Designing a nanobody against a Eubacteriales helix-turn-helix protein

Target, a helix-turn-helix domain-containing protein from Eubacteriales: MNKYTPPDFETIQKANAGDFAAMQKLLAHYNAYIMFFATHNGVVNYVYAEEIKARLMKAVLKFDIDR

Starting nanobody: EVQLVESGGGLVQPGGSLRLSCAASGRTISTYSMAWFRQAPGQEREFVAGIGSFIDLPLYADSVRGRFTNSRDNSKNTLYLQMNSLRAEDTAVYYCAAERRGSPFPSIYPESYDYWGQGTLVTVSS

Predicted complex (target, then binder):
């Protein structure tokens, strides 16, 4: 079972359209997954966490929602 | 339903490279959350790398970060794992897996995946 529930589609749509509040809500939703991949031997690499967040935001903005 | 077939495994020296392929048939791979797992003898399957269904964001286990690159080629309906700087501890059978539900992030848990390939053996030995 995944450790998260999917965000609602409206939040994804708004974030895709550049809505700042929706993007922040999406980042908050995935924070646990981001921290999991940014943690090494129990120590969080915050530089890498920010990199993952930036890539997620970029991917959301580039996503073709009409497909 | 999707069928997955891994290929590209083999014997390689430490420091070498291999590229694994996971060819999918039946459905377009972009509709699945997909991952690579590996299993060494006597060990449980271990998450290696994955990519979500609609956000093209590859994520990696800490042990392979910087050495492995996971990518998806929709035109060939194939998931790739480029493995560089291989080490003896990378020796394992590598499996490709897909999750029917589709998620923006891959699961690190094998139990989340509905479809599995047969595996391809990678041996890193001098």
């Amino acid at each position: 079972m995944n450790k998260y529930t999917p965000p609602d589609f409206e939040t994804i749509q708004k974030a895709n359209a550049g809505d700042f509040a929706a993007m922040q809500k999406l980042l908050a939703h995935y924070n646990a997954y981001i921290m999991f991949f940014a943690t090494h031997n129990g120590v969080v690499n915050y530089v890498y966490a920010e990199e993952i967040k930036a890539r997620l935001m970029k991917a959301v903005l580039k996503f073709d929602i009409d497909r | 339903e999707v069928q997955l077939v891994e290929s590209g495994g083999g014997l390689v020296q430490p420091g070498g490279s291999l590229r694994l392929s996971c060819a999918a048939s039946g459905r377009t791979i972009s509709t699945y959350s997909m991952a690579w797992f590996r299993q060494a003898p006597g060990q449980e399957r271990e998450f290696v790398a994955g990519i979500g269904s609609f956000i093209d964001l590859p994520l990696y286990a800490d042990s392979v970060r910087g050495r492995f690159t996971n990518s998806r080629d929709n035109s060939k309906n194939t998931l790739y794992l480029q493995m560089n700087s291989l080490r003896a501890e990378d020796t394992a059978v590598y499996y490709c897996a897909a999750e029917r539900r589709g998620s923006p992030f891959p699961s690190i848990y094998p139990e989340s995946y509905d479809y599995w390939g047969q595996g391809t053996l990678v041996t890193v030995s001098s």

The target site combined helical residues, including Tyr30, Tyr33, Phe36, Phe37, Arg55 and Leu56, with loop residues around Tyr4, His40 and Phe63. The binder's CDR3 lay against the aromatic helix and the N-terminal segment, CDR2 met target Phe37 and the stretch from Arg55 to Phe63, and the framework reached target Phe37, His40 and Tyr48.

All structures and binding effects here were computed, and none was measured. Numbering is sequential along each chain and follows no antibody scheme. Every change was made in the binder, on the best design so far, called the baseline.

The first design was Ser30Gly + Phe105Asp, which on this prediction would bind more weakly. Binder Phe105 in CDR3 had nestled among target Tyr30, Tyr33 and Leu56, while Ser30 in CDR1 had no consistent partner. The variant could not be placed reliably. Putting a carboxylate in a hydrophobic patch was the likelier cause, although the two changes were not separated.

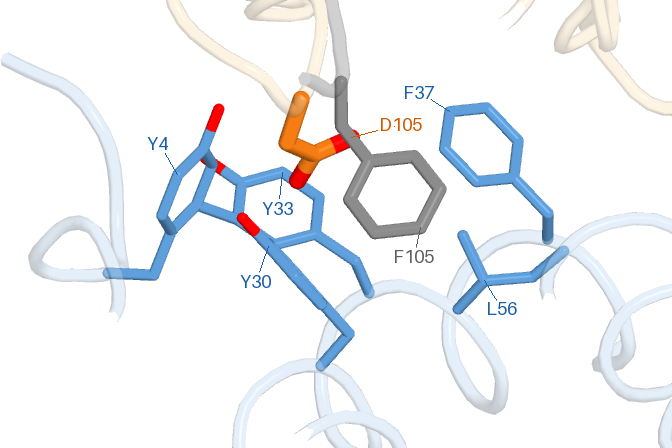
Phe105Asp laid onto the earlier pose, with the old side chain gray, the new one orange, and target Tyr30, Tyr33, Phe37 and Leu56 blue. Throughout, dashed lines are the polar contacts of just the one model drawn; a bond that most other predictions lack is treated as absent in the text.

Phe54Leu + Ser112Lys left the predicted stability of the complex about unchanged. In CDR2, leucine kept the phenylalanine's contact with target Phe63. In CDR3, lysine replaced an unengaged serine and hydrogen-bonded to the backbone of target Lys3. Binder Arg65 took over from Asp62 in bonding to target His40, and binder Ile108 lost target Phe37. Gains and losses may have cancelled, and neither change was kept.

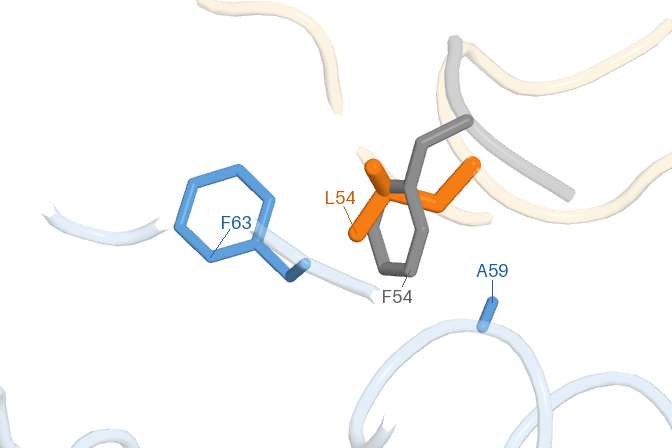
Phe54Leu beside target Ala59 and Phe63, with the old binder laid onto the new pose.

With Ser112Asp alone, the modelled affinity seemed about the same as the baseline's. The aspartate only grazed target Tyr4, where serine had made no lasting contact. So light a touch apparently added little in this setting, and serine stayed.

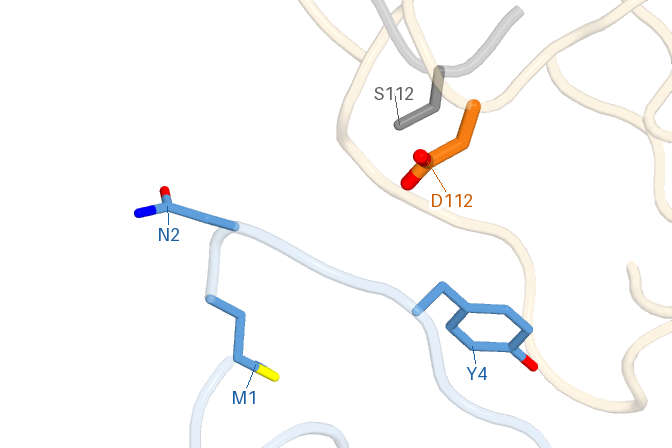
Ser112Asp with target Met1, Asn2 and Tyr4.

Set against the baseline, Tyr109Lys in CDR3 roughly matched it in predicted binding. The tyrosine had rested on target Lys3, whereas the lysine lay against target Tyr4. Lysine's long aliphatic stem can pack on a ring, so this looked like an even trade, and it was not adopted.

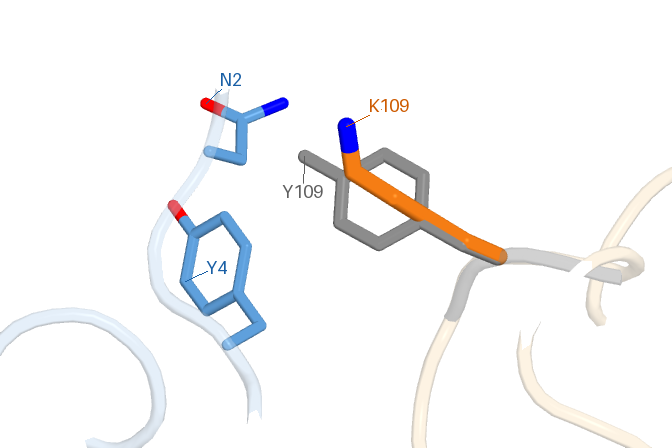
Tyr109Lys near target Asn2 and Tyr4, with the old binder laid onto the new pose.

Ser30Thr probably made no difference to binding, according to the calculation. The CDR1 serine had no regular contact to lose, and the threonine variant's pose was too uncertain to show what an extra methyl group did. The starting sequence remained the baseline.

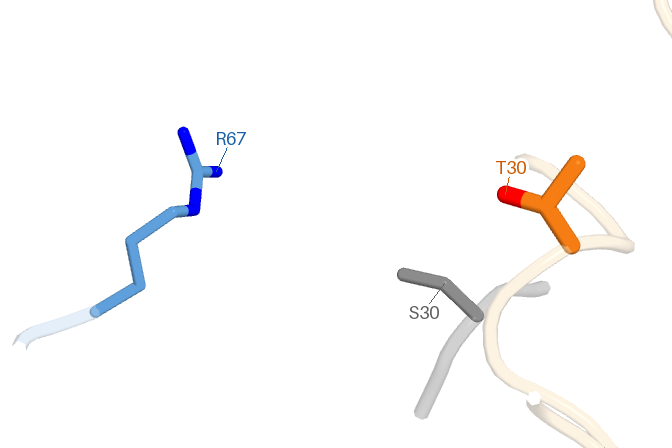
Ser30Thr shown with target Arg67.

Next came Gly102Arg in CDR3, predicted to make binding stronger. Glycine had offered the target no steady contact, while arginine reached target Phe63 and packed against it. Both the stem and the flat guanidinium group of arginine suit aromatic surfaces, which may explain the gain. This design became the baseline.

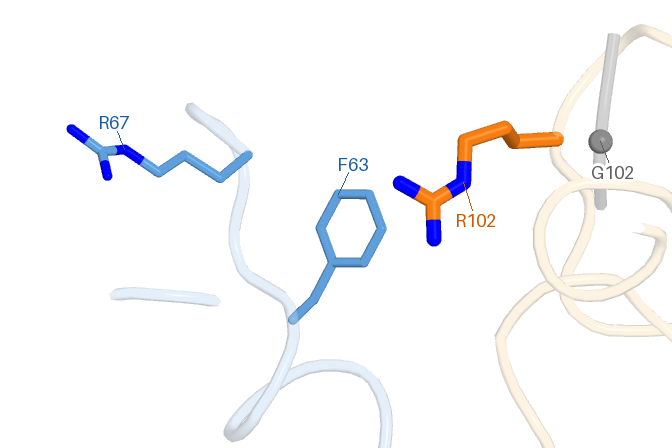
Gly102Arg with target Phe63 and Arg67, the old binder laid onto the new pose.

The computed outcome of Tyr109Gln was a complex of about the same stability. In the new baseline, binder Tyr109 lay on target Met1 and Asn2 and hydrogen-bonded to the Asn2 backbone. Glutamine kept only the packing on Asn2, suggesting that the other interactions at this chain end were worth little. Tyrosine stayed.

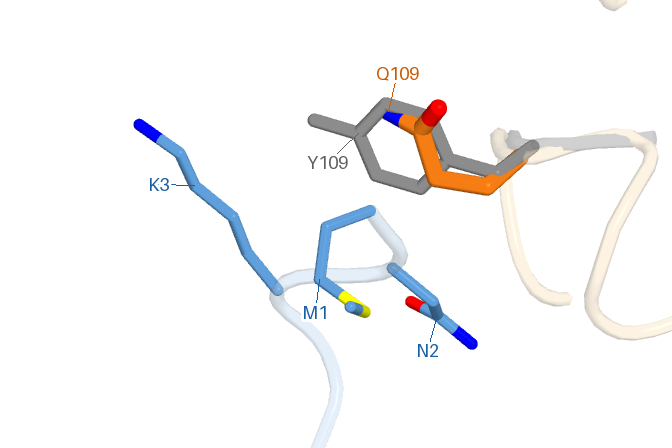
Tyr109Gln beside target Met1, Asn2 and Lys3.

The Leu59Val variant appeared to have lower predicted affinity than the baseline and was dropped. This CDR2 leucine had pressed against target Phe37, and with valine no dependable pose emerged. Valine is shorter and branches closer to the backbone, so it may have failed to reach the ring.

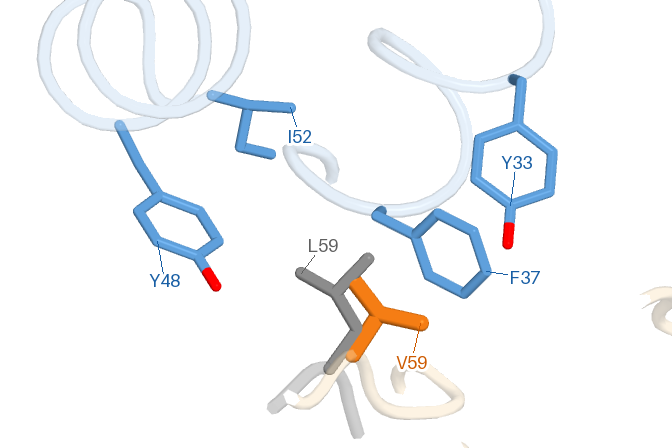
Leu59Val with target Tyr33, Phe37, Tyr48 and Ile52.

Ser107Leu + Ser112Asp, both in CDR3, outperformed the baseline in predicted binding. Binder Ser107 had only brushed target Tyr33, whereas leucine packed against both Tyr4 and Tyr33. Binder Asp112 replaced an idle serine, resting on target Tyr4 and hydrogen-bonding to its backbone. Binder Ser103 and Pro106 picked up target Tyr4 and Phe37 respectively, while binder Phe105 lost target Tyr33.

A leucine between two rings makes chemical sense, and Ser112Asp had done little alone. That comparison predated Gly102Arg, however, and Ser107Leu was never tried singly, so the credit belonged to the pair. Both were carried forward.

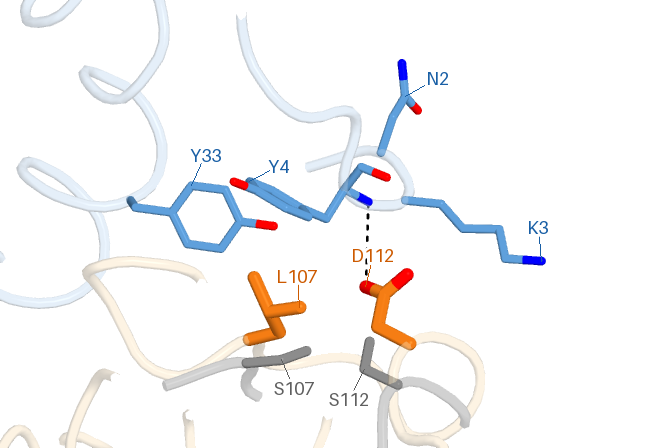
Ser107Leu + Ser112Asp with target Asn2, Lys3, Tyr4 and Tyr33.

Asp112Gln was expected to impair binding severely. The aspartate's backbone hydrogen bond and packing at target Tyr4 gave way to glancing contacts with target Asn2, Lys3, Tyr4 and Tyr33. Binder Phe105 regained target Tyr33 without making up the loss. In this version of CDR3, a short, negatively charged side chain seemed to fit much better than a longer amide, and aspartate stayed.

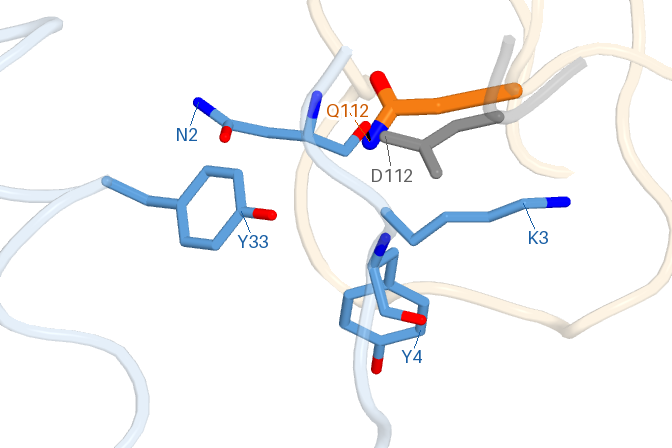
Asp112Gln among target Asn2, Lys3, Tyr4 and Tyr33.

As modelled, Arg101Lys in CDR3 would leave binding much as it was. Lysine still packed on target Tyr4, but lost the arginine's hydrogen bond to that backbone and brought its charge near target Lys3. New contacts may have compensated: the backbone of binder Arg102 bonded to target Tyr4, and binder Phe47 and Ile108 met target Phe36 and Tyr33, although contacts to target Met1 were lost. Arginine was retained.

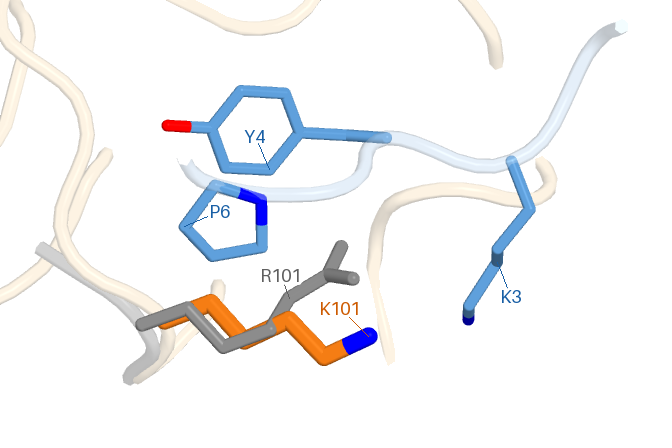
Arg101Lys with target Lys3, Tyr4 and Pro6.

Phe105Val + Ile108Arg in CDR3 greatly destabilized the predicted complex. Binder Phe105 had spanned target Tyr30, Ile34, Ile52 and Leu56, while valine reached only Tyr33. Binder Ile108 had covered target Met1, Phe36 and Phe37, while arginine kept only Phe36. Both changes removed hydrophobic packing, so neither could be blamed alone, and both were discarded.

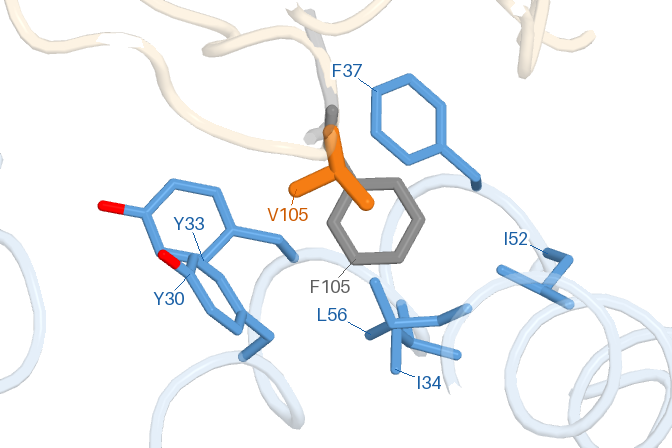
Phe105Val among target Tyr30, Tyr33, Ile34, Phe37, Ile52 and Leu56.

For Ile55Leu in CDR2, the computed affinity came out higher than the baseline's. Leucine kept the isoleucine's contacts with target Arg55 and Leu56 but gave up Ala59, which hardly explained a gain. Elsewhere, binder Phe105 added target Tyr33 and Phe37 as binder Ile108 released Phe37, so the different branching may have let CDR3 settle better. This became the baseline.

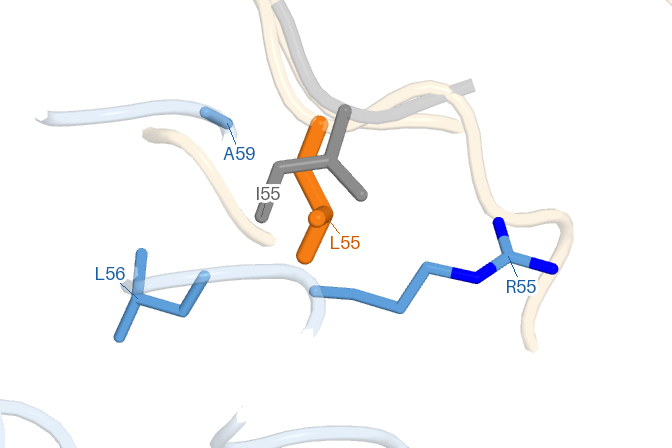
Ile55Leu beside target Arg55, Leu56 and Ala59.

Leu57Phe, also in CDR2, underperformed that baseline in predicted binding. The ring kept the leucine's contact with target Arg55 and added Tyr48, and binder Leu59 gained target Ile52. The contacts did not explain the loss, though they showed that touching more of the target need not help. Leucine stayed.

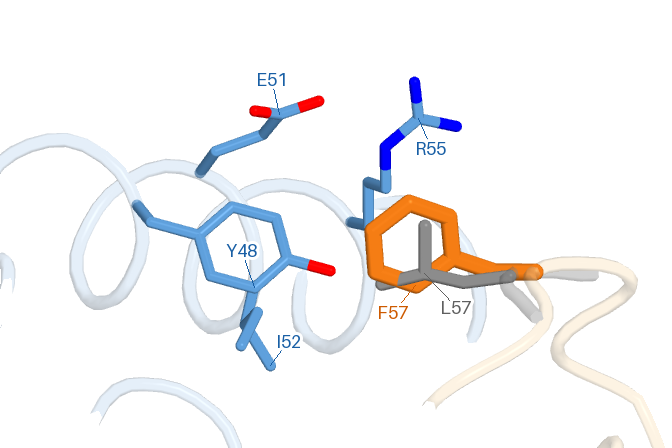
Leu57Phe with target Tyr48, Glu51, Ile52 and Arg55.

Arg101Pro probably impaired binding, going by the prediction, and was not kept. Proline still lay against target Tyr4 but lacked the hydrogen bond to its backbone. Binder Arg102 gained a bond to Tyr4, and target Phe37 passed from binder Phe105 to Ile108. Since lysine had lost the same hydrogen bond at no clear cost, proline's rigid backbone or its lack of a long, positive side chain was the more plausible cause.

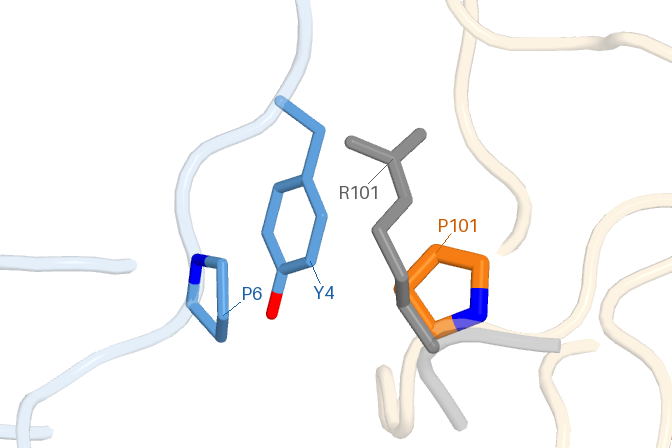
Arg101Pro beside target Tyr4 and Pro6.

Phe54Leu + Leu57Phe was predicted to make binding weaker. Binder Phe54 now covered target Ala59, Val60 and Phe63, of which leucine held only Phe63. Binder Phe57 met just target Arg55, as leucine had. Leu57Phe had already lost ground alone, so the result said little against Phe54Leu. The baseline stood.

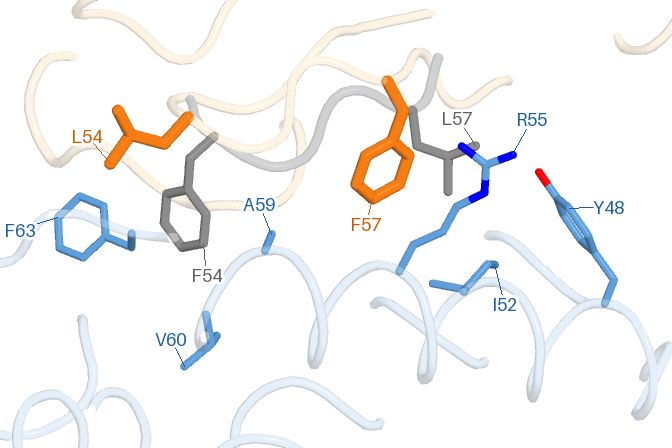
Phe54Leu + Leu57Phe with target Tyr48, Arg55, Ala59, Val60 and Phe63.

Phe54Leu + Tyr109Gly left the modelled complex about as stable as before. Binder Leu54 kept target Ala59 and Phe63 but lost Val60, and glycine gave up the tyrosine's packing on target Met1 and Asn2 and its bond to the Met1 backbone. Binder Ile108 gained target Tyr33 and Phe37, while binder Arg101 stopped packing on target Tyr4. Both replaced rings again looked dispensable, but the pair was not adopted.

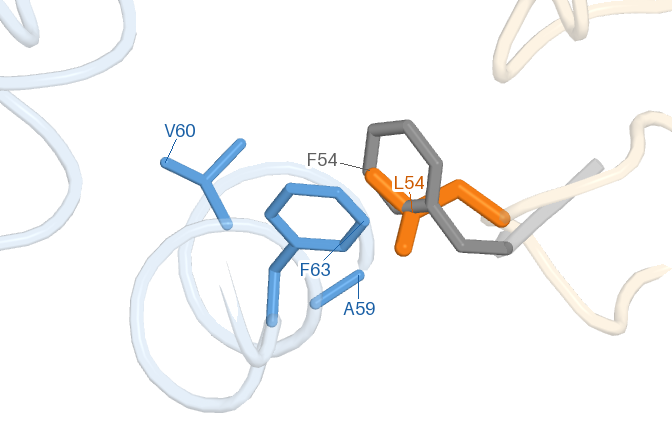
Phe54Leu beside target Ala59, Val60 and Phe63.

The Asp112Met variant seemed lower in predicted affinity than the baseline. The aspartate only skimmed target Lys3 and Tyr4 in this pose, whereas methionine packed on both, and binder Glu111 gained a salt bridge to Lys3. However, binder Arg101 lost its hydrogen bond to the target Tyr4 backbone. Aspartate may have helped organize this part of CDR3 in a way that neither methionine nor glutamine could, and it stayed.

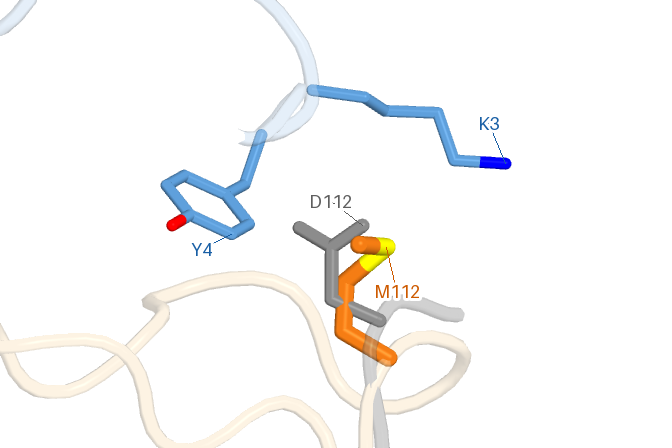
Asp112Met with target Lys3 and Tyr4.

The best design overall carried Ile55Leu + Gly102Arg + Ser107Leu + Ser112Asp. It was predicted to bind far better than the starting nanobody, with a confidently modelled interface.

Final sequence: EVQLVESGGGLVQPGGSLRLSCAASGRTISTYSMAWFRQAPGQEREFVAGIGSFLDLPLYADSVRGRFTNSRDNSKNTLYLQMNSLRAEDTAVYYCAAERRRSPFPLIYPEDYDYWGQGTLVTVSS

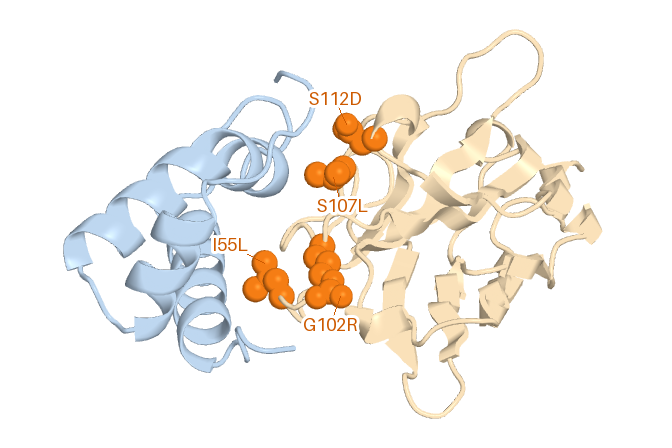
The whole final complex, with the target pale blue, the binder pale orange and the side chains that differ from the start as orange spheres.

For this target, the predictions favored a hydrophobic center built on a large aromatic at binder position 105, lying among target Tyr30, Tyr33, Ile34, Phe37, Ile52 and Leu56. Around it, the best binder placed Leu107 against target Tyr4 and Tyr33, Ile108 on target Phe36, and the CDR2 leucines 55, 57 and 59 across target Arg55, Leu56 and Phe37. Framework Phe47, Asp62 and Arg65 contacted the target around Phe37 and His40 but were never varied.

At the edges, the predictions favored arginine or lysine at binder position 101 beside target Tyr4, arginine at 102, which ended up bonded to the backbone of target Arg67, and aspartate at 112 once binder Arg102 and Leu107 were present. Binder position 54 tolerated leucine, and 109 accepted every replacement tried. The designs to avoid were those putting small or charged residues into the hydrophobic center, valine at 59, phenylalanine at 57, proline at 101, or a longer neutral side chain in place of binder Asp112.